Student: The target is Ribonuclease VapC from Alphaproteobacteria, possibly just one domain of it. VapC proteins are the toxin half of toxin-antitoxin pairs and act by cutting RNA. The binder is a 71-residue minibinder. Here are the starting sequences.
Target: MAFLIDTNIAIHARDGTEAVLDKLAEHSGAVLLSALSLAELQRGLYKDPVYTGLRQARLNILLPHIPILPFDAAAAEAYGQIIAICGWVKGRDYDRMIAAHAISTGSILVTNNLADFSDIPGLRLEDWTR
Binder: QKEKEEEAKKEFKKQIKKYFEMLEDYFDKGKDDEGSDSEDSREKTEKELEELAKELQERMRKAEERLRRRQ

Co-folded model of the target and the binder:
Amino acid sequence: MAFLIDTNIAIHARDGTEAVLDKLAEHSGAVLLSALSLAELQRGLYKDPVYTGLRQARLNILLPHIPILPFDAAAAEAYGQIIAICGWVKGRDYDRMIAAHAISTGSILVTNNLADFSDIPGLRLEDWTR
Amino acid sequence: QKEKEEEAKKEFKKQIKKYFEMLEDYFDKGKDDEGSDSEDSREKTEKELEELAKELQERMRKAEERLRRRQ
Repeated sequence: MAFLIDTNIAIHARDGTEAVLDKLAEHSGAVLLSALSLAELQRGLYKDPVYTGLRQARLNILLPHIPILPFDAAAAEAYGQIIAICGWVKGRDYDRMIAAHAISTGSILVTNNLADFSDIPGLRLEDWTR
Repeated sequence: QKEKEEEAKKEFKKQIKKYFEMLEDYFDKGKDDEGSDSEDSREKTEKELEELAKELQERMRKAEERLRRRQ
């Protein structure tokens, strides 16, 4: 069973949130991150230059234990199916692509915003912050 | 054996938190002691962090292996 964590959960891990670190240890070897989420993490490193060095160093410790999945054709096709079922909504593409990535890889999507994904059929969800 | 698995999970988490605290201290020292730090002193500190990171990564790898062997 694999777990695809979203950007917010990865930020919680980077920041040392106890509940998320517990789950990371519990599911060690089965926790994954989308390349889309990695891009968002990288963009976020530069929003506050005071913390860029520290945050990068923390990620460097965590990421070897969280394999990065490329957003491939199978994920893109799953995204199209989500849009066909749910309809396109401005401002929801990133969440829909992450959900598609979880579906196409048979992963549970881990997020602290369950409501944002509750309308997507075939998507299994967990919230590690609770 | 089940107690060893729980200890491996605790050790994995403990090593992450220990390293996070050391990083925080390292970056705070750089901010607070901005004056007259020598190039040799900064280089020595960076090497110490690299060595510690390698040691902590090895401990994390071993704890991760113990967790996987549960299956």
What does the site look like?

Tutor: First, a caution: every structure and every outcome we discuss is computed, and none comes from a laboratory assay. The modelled site is mostly helical. One stretch of the target, from Ala13 to Glu26, mixes greasy residues (Leu21, Leu24, Ala25) with acidic ones (Glu18, Asp22, Glu26). A second, from Pro49 to His65, offers Leu54, Ala57, Ile61 and Leu62, with Arg58 and His65 among them. The binder lays two helices against this. On its first helix, Phe12, Ile16, Phe20, Leu23 and Phe27 supply greasy contacts, Lys13 and Lys17 pair with target acids, and Glu24 pairs with target Arg58. The second helix adds Gln57, Met60 and Glu64.

Student: The first edit is Phe12Trp, on the binder's first helix. Phe12 lies against target Ala25 and His65. Is Phe12Trp an upgrade?

Tutor: Yes, a predicted upgrade, and Trp12 is carried forward. It still covers Ala25 and now reaches Leu24 and Leu62, though it gives up His65. Ile16 and Met60 each lose a greasy contact. The likely reason is size: a larger aromatic ring covers more of this greasy patch.

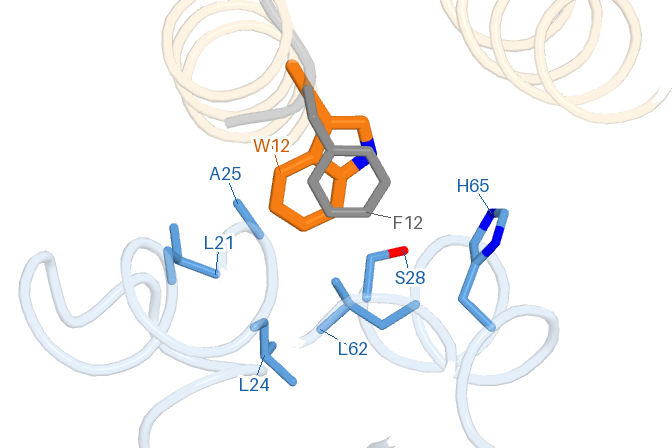
Close-up of Phe12Trp, with the old side chain in gray, the new one in orange and target residues, including Leu24, Ala25 and Leu62, in blue. Dashes in these pictures mark polar contacts in a single prediction; the text counts only contacts that most of the models share.

Student: Next is Met60Leu, on the second helix, where Met60 rests on target His65. After Met60Leu, does the binder attach to the target better than before?

Tutor: Yes, it is predicted to attach better, so Leu60 joins the incumbent. Leu60 keeps His65 and adds Pro64. Nearby, Trp12 regains His65 and Ile16 regains Leu62. Both old and new side chains are greasy, so the gain probably reflects a better fit of shape, not a change of chemistry.

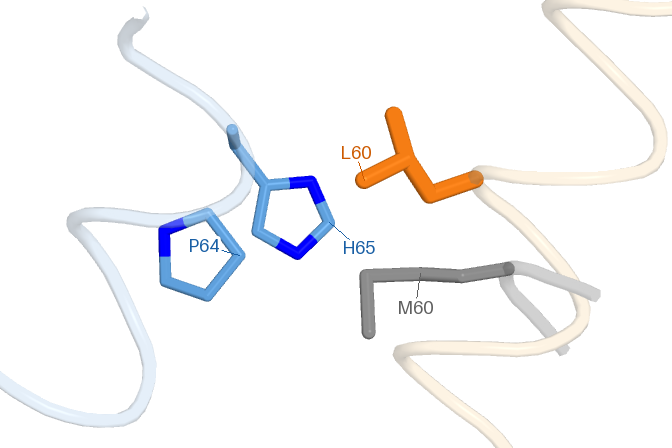
Close-up of Met60Leu beside target Pro64 and His65.

Student: Now a double mutant, Lys13Ser/Glu24Asp, both on the first helix. Lys13 pairs with target Glu18 and Asp22, and Glu24 with target Arg58. Could Lys13Ser/Glu24Asp give the binder a tighter hold on the target?

Tutor: No, a looser hold is predicted, and the incumbent stays. Ser13 keeps only a hydrogen bond to Asp22, losing both salt bridges and the packing on Leu21. Asp24 still pairs with Arg58 but no longer touches Leu54. Losing a positive charge opposite two acids is a plausible cause, but the edits came together, so neither can be blamed alone.

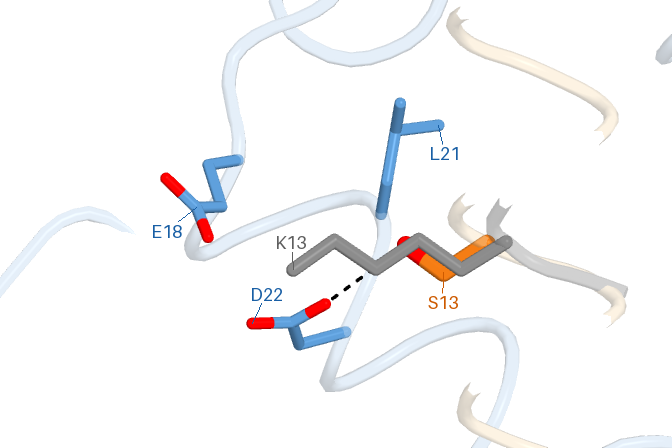
Close-up of Lys13Ser near target Glu18, Leu21 and Asp22.

Student: Position 24 comes up again in Glu24Gln/Asp37Asn. Asp37 sits in the binder's loop, without a steady target contact. Statement: Glu24Gln/Asp37Asn would impair recognition of the target. True?

Tutor: Not true; recognition is predicted to improve, and both edits are carried forward. Gln24 swaps the salt bridge to Arg58 for a hydrogen bond and loses Leu54, while Asn37 touches nothing, as before. Phe27 shifts from Gly53 to Val50 and Tyr51, and binder Ala53 now meets Ala57. Position 24 evidently tolerates losing its charge, but the contacts do not show which edit helps.

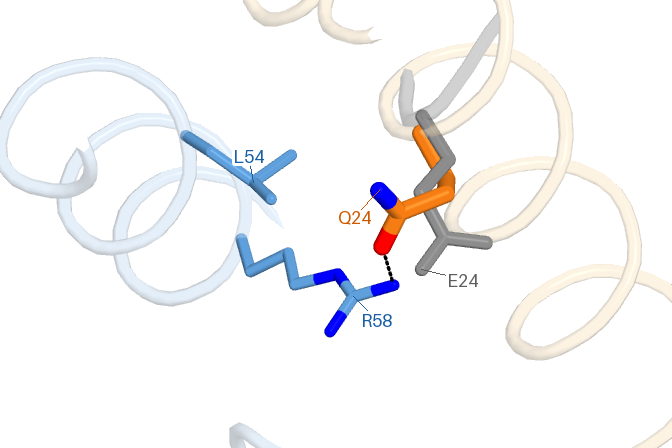
Close-up of Glu24Gln near target Leu54 and Arg58.

Student: Then a single edit, Tyr19Phe, on the first helix. Tyr19 has only a faint contact with target Ile61. Is Tyr19Phe an upgrade?

Tutor: No, more of a sidegrade in the predictions, so Tyr19 stays. Phe19 loses even that faint touch. The side chain was contributing little at the interface, which probably explains why removing its hydroxyl hardly matters.

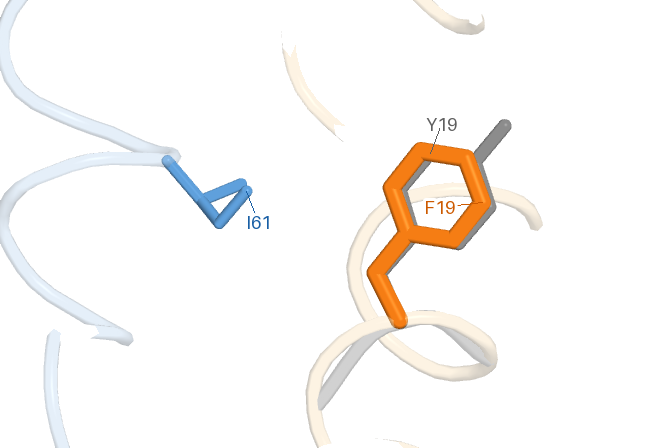
Close-up of Tyr19Phe near target Ile61.

Student: Next, Lys31Leu/Glu64Asp. Lys31, late in the first helix, grazes target Tyr51; Glu64, on the second, hydrogen-bonds to target His65. After Lys31Leu/Glu64Asp, does the binder attach better than before?

Tutor: No, about as before, by prediction, and neither edit is kept. Leu31 merely grazes Val50 instead. Asp64, one carbon shorter, loses the hydrogen bond to His65. With the pair ranking level, that bond does not look decisive, although a small gain from Leu31 could be hiding a small loss.

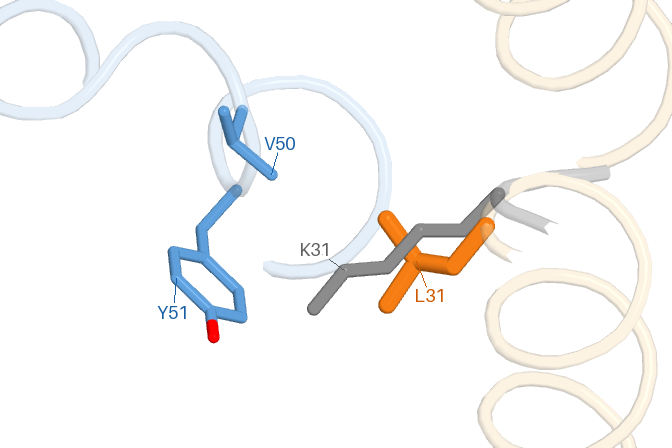
Close-up of Lys31Leu near target Val50 and Tyr51.

Student: Now Lys17Met/Glu46Ala. Lys17, on the first helix, pairs with target Glu18, and Glu46, on the second, lies against target Gly53. Could Lys17Met/Glu46Ala give the binder a tighter hold?

Tutor: Yes, a tighter hold is predicted, and both edits enter the incumbent. Met17 trades the salt bridge for packing on Leu21. Ala46 keeps only a trace of contact with Gly53, while Arg42 now reaches Val50. Greasy Met17 suits greasy Leu21, a reasonable guess at part of the gain, but the two edits are not separated.

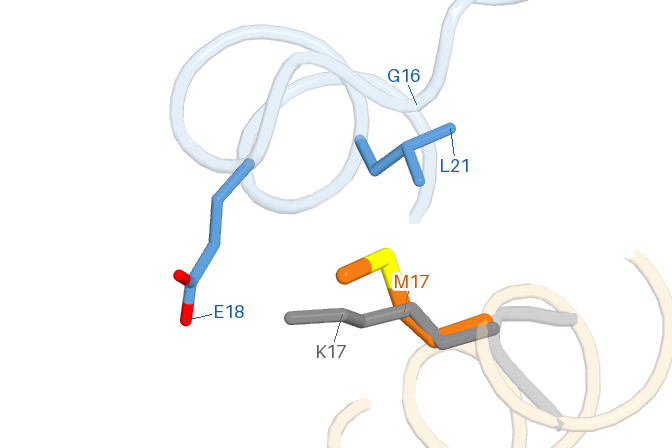
Close-up of Lys17Met near target Gly16, Glu18 and Leu21.

Student: Then Met22Gln/Leu67Ile, one edit on each helix, at two positions without a steady target contact. Statement: Met22Gln/Leu67Ile would impair recognition of the target. True?

Tutor: Not true; recognition is predicted to hold steady, and the incumbent is unchanged. Neither new side chain finds a target contact either. With nothing altered at the interface, a level result is unsurprising.

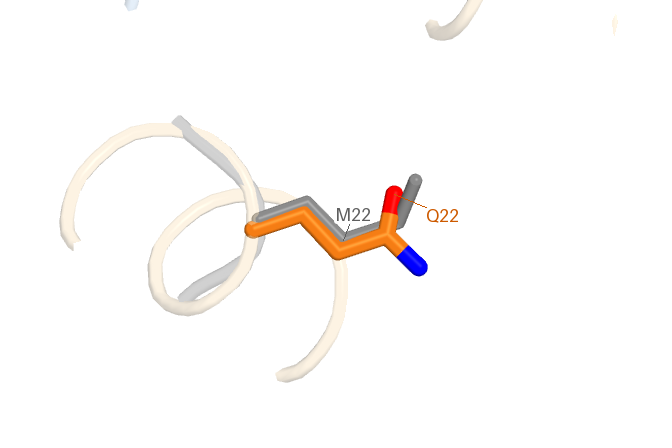
Close-up of Met22Gln, with no target residue near enough to be drawn.

Student: Next, Lys13Phe/Phe27Tyr, both on the first helix. Lys13 still pairs with target Glu18 and Asp22, and Phe27 lies against Val50, Tyr51 and Leu54. Is Lys13Phe/Phe27Tyr an upgrade?

Tutor: No, a large predicted downgrade, so both are dropped. Phe13 still covers Glu18, Leu21 and Asp22 but cannot form the salt bridges. Tyr27 keeps its packing and even gains a hydrogen bond to the backbone of Val50. The lost charge at 13 is therefore the likelier culprit, as an uncharged ring is a poor partner for two acids, but this mutant alone cannot prove it.

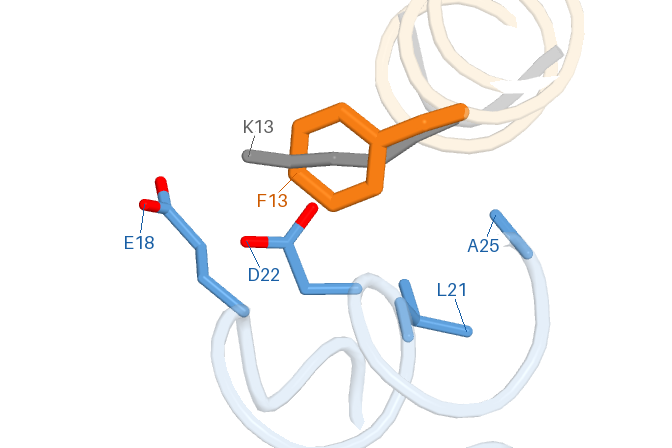
Close-up of Lys13Phe near target Glu18, Leu21, Asp22 and Ala25.

Student: A triple mutant follows, Phe20Glu/Gln57Leu/Leu60Asn. Phe20, on the first helix, covers target Arg14, Gly16, Arg58, Ile61 and Leu62. On the second, Gln57 bonds to the backbone of Asn60 and Leu60 rests on His65. After these edits, does the binder attach better than before?

Tutor: No, far less well, by prediction, and the incumbent stands. The model finds no reliable placement for this mutant, so its new contacts cannot be read. Two greasy contact residues became polar or charged at once, which probably strips away much of the greasy surface, but the share of each edit is unknown.

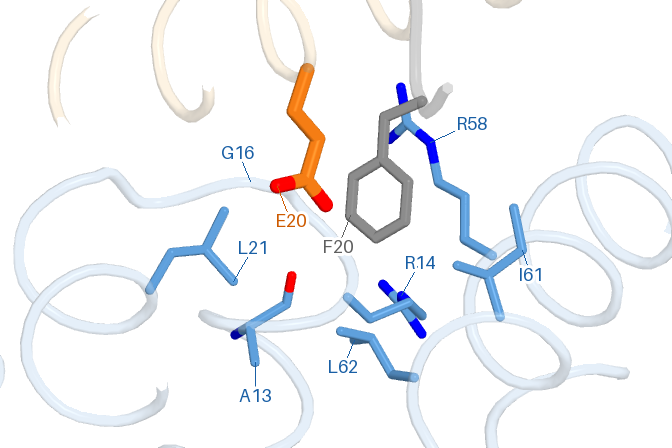
Close-up of Phe20Glu, laid onto the earlier design's pose, near target Arg14, Arg58, Ile61 and Leu62.

Student: Another triple, all on the first helix: Lys9Leu/Trp12Leu/Leu23Glu. Lys9 lies along target Ala25 and Glu26 and bonds to Glu26's backbone, Trp12 covers Leu24, Ala25 and His65, and Leu23 covers Ala57, Arg58 and Ile61. Could this mutant have a tighter hold?

Tutor: No, a much looser hold is predicted, and nothing is kept. Again the model settles on no dependable pose. Placing a charge at 23, beside Ala57 and Ile61, is an obvious suspect, but the edits also remove the Trp12 ring and the Lys9 charge, so the blame stays shared.

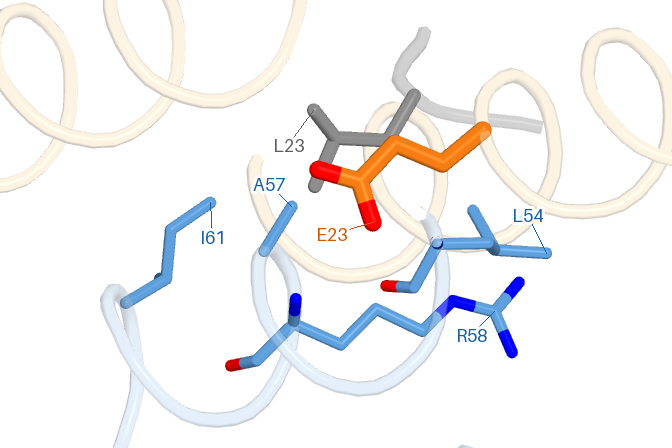
Close-up of Leu23Glu, laid onto the earlier design's pose, near target Leu54, Ala57, Arg58 and Ile61.

Student: Next is Ile16Leu/Tyr19Gln/Leu67Ile. Ile16 touches target Leu21 and Leu62, Tyr19 grazes Ile61, and Leu67, on the second helix, touches nothing. Statement: these edits would impair recognition of the target. True?

Tutor: Not true; recognition is predicted to improve, and all three are carried forward. Leu16 keeps Leu21 but loses Leu62, Gln19 still grazes Ile61, and Ile67 now reaches Ser28. Glu64 adds packing on His65, while Phe20 lets go of Ile61 and Leu62. Gains and losses are mixed, so the contacts do not really explain the improvement.

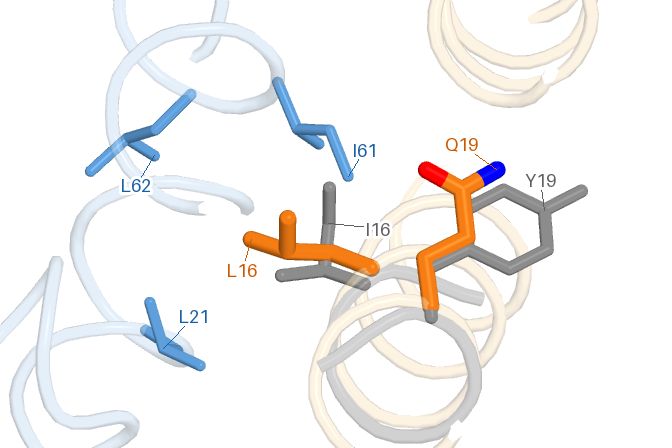
Close-up of Ile16Leu and Tyr19Gln near target Leu21, Ile61 and Leu62.

Student: Now Phe20Arg alone. In the incumbent, Phe20 covers target Arg14, Gly16 and Arg58. Is Phe20Arg an upgrade?

Tutor: No, a large predicted downgrade, and Phe20 stays. No trustworthy pose emerges. This time a single edit carries the whole effect. Arg20 would put a positive charge near two target arginines, and repulsion may contribute. Since the mutant with Glu20 also fell badly, the loss of a greasy ring seems the broader explanation.

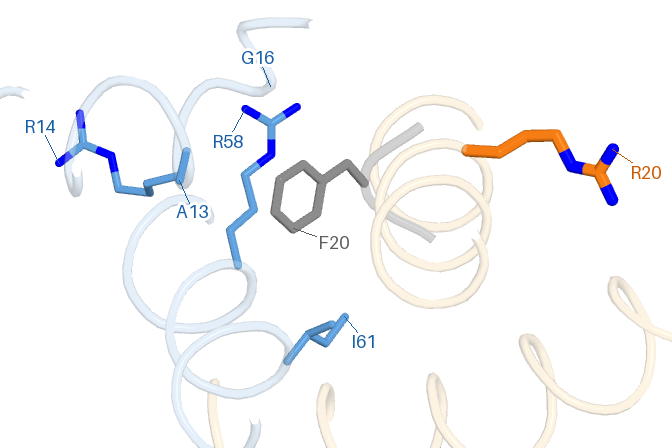
Close-up of Phe20Arg, laid onto the earlier design's pose, near target Arg14, Gly16 and Arg58.

Student: Then Glu3Gln/Ala8Leu/Asp32Ala, all on the first helix and all without a steady target contact. After these edits, does the binder attach better than before?

Tutor: Yes, it is predicted to attach better, and all three join the incumbent. None of the new side chains touches the target. Met17 gains packing on Glu18, while Trp12 loses a hydrogen bond to His65 and Gln57 loses packing on Asn60. The contacts do not account for the gain.

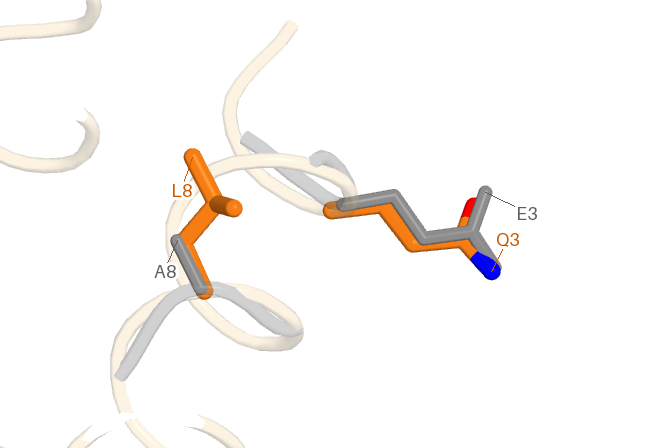
Close-up of Glu3Gln and Ala8Leu, with no target residue near enough to be drawn.

Student: Next, on the second helix, Leu49Ile/Ala53Ile/Ile67Leu. Leu49 lies on target Leu54, Ala53 on Ala57 and Ile61, and Ile67 grazes Ser28. Could this mutant have a tighter hold?

Tutor: No, a much looser hold is predicted, so the incumbent stays. Ile49 loses Leu54 and only grazes Gly53 and Ala57. Ile53 keeps Ala57 but exchanges Ile61 for Asn60, and Leu67 loses Ser28. All three stay greasy, so shape and size are the likelier problem, though no single edit can be named.

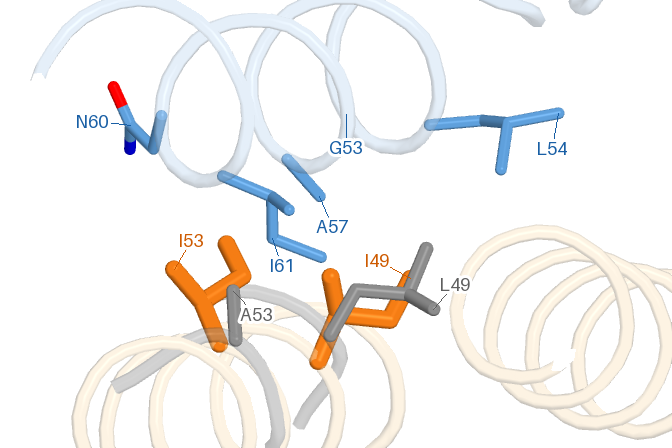
Close-up of Leu49Ile and Ala53Ile near target Leu54, Ala57, Asn60 and Ile61.

Student: Then Lys9Tyr/Arg42Leu/Glu64Val. Lys9 still holds Ala25 and Glu26, Arg42 lies on target Val50, and Glu64 bonds to His65 and packs on it. Statement: these edits would impair recognition of the target. True?

Tutor: True, recognition is predicted to be badly impaired, and none is kept. Tyr9 retains Ala25 and Glu26 and adds Ser28, but loses the bond to Glu26's backbone. Leu42 still covers Val50. Val64 loses His65 altogether. Two positive charges vanish from a binder facing several acids, which may matter, but the edits cannot be untangled.

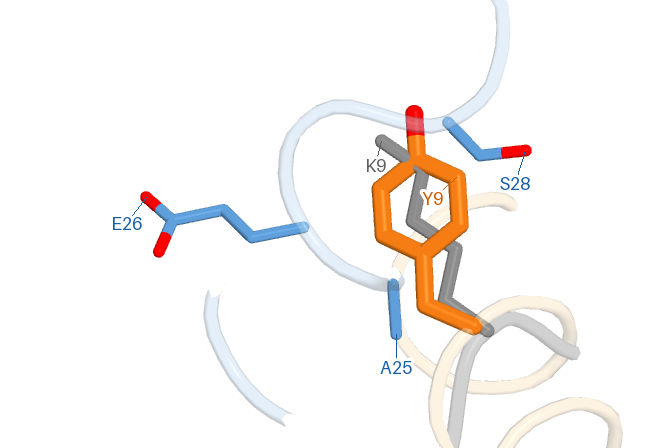
Close-up of Lys9Tyr near target Ala25, Glu26 and Ser28.

Student: Back to position 53, with Ala53Glu alone. Is it an upgrade?

Tutor: No, a predicted downgrade, though not a collapse, and Ala53 stays. Glu53 keeps Ala57 and Ile61 and adds Asn60, with a hydrogen bond. More contacts, yet a worse ranking: a plausible reason is that a bulky, charged side chain sits poorly where a small one fits against greasy neighbors.

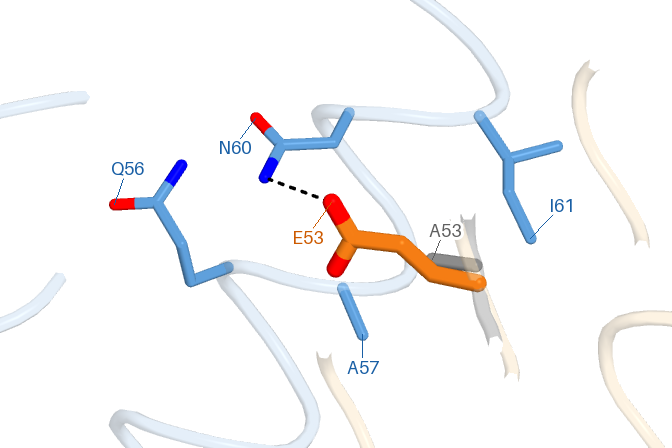
Close-up of Ala53Glu near target Ala57, Asn60 and Ile61.

Student: Next, Phe20Tyr/Ala46Ser. Phe20 covers Arg14, Gly16 and Arg58, and Ala46 grazes Gly53. After Phe20Tyr/Ala46Ser, does the binder attach better than before?

Tutor: No, about as before, by prediction, so the incumbent is unchanged. Tyr20 keeps all of Phe20's packing, adds Ala13 and bonds to its backbone. Ser46 still only grazes Gly53. Keeping an aromatic ring at 20 probably preserves the hold, while the extra bond brings no visible benefit.

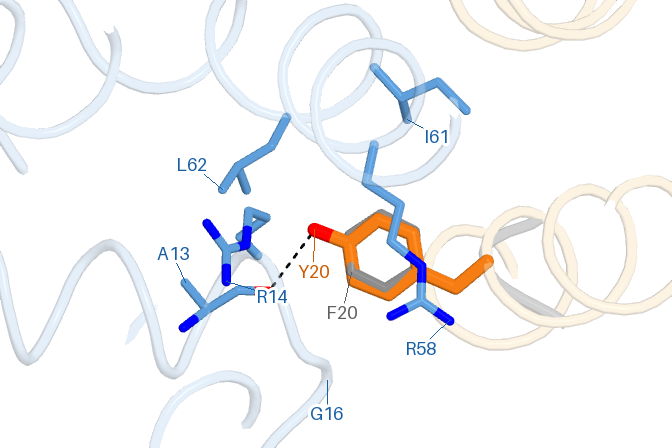
Close-up of Phe20Tyr near target Ala13, Arg14, Gly16 and Arg58.

Student: That was the last mutant. Which design finishes as the overall best?

Tutor: The one that took in Glu3Gln/Ala8Leu/Asp32Ala, on top of every edit kept before it. It is predicted to be far better than the starting design, with a confidently modelled interface, but whether it really binds is unknown.
Final binder: QKQKEEELKKEWKKQLMKQFEMLQDYFDKGKADEGSNSEDSREKTAKELEELAKELQERLRKAEERIRRRQ

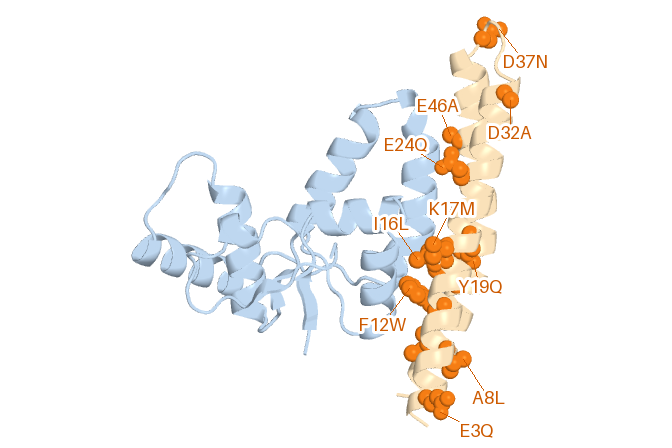
The whole final complex, with the target in pale blue, the binder in pale orange and side chains that differ from the start as orange spheres.

Student: So what does this target want from a binder?

Tutor: The predictions favor a greasy stripe along the first helix, with charge placed at its edge. Position 20 is the clearest case: it wants an aromatic ring over Arg14, Gly16 and Arg58. Tyr does as well as Phe there, Arg alone is ruinous, and Glu fails in company. Position 12 favors a broad Trp over Leu24 and Ala25. Position 23 probably needs to stay greasy against Ala57 and Ile61, and Met suits 17, beside Leu21, though both of those were tested only alongside other edits.

Position 13 favors Lys, facing Glu18 and Asp22: both mutants that removed it did worse, each with a second edit aboard. Lys9, near Glu26, also seems worth keeping, with the same doubt. At 24, Gln bonding to Arg58 is enough; a full charge is not required.

On the second helix, Leu60 against His65 is favored over Met, and position 53 wants something small, since Glu alone weakens the prediction and Ile appeared in a mutant that failed. Leu49, over Leu54, is probably best left alone.

What to avoid, then, is charge in the greasy stripe, bulk at 53, and the loss of Lys13. Do not simply count contacts, either: Ala53Glu gained some and ranked worse, while the last successful mutant improved through edits that touch nothing on the target.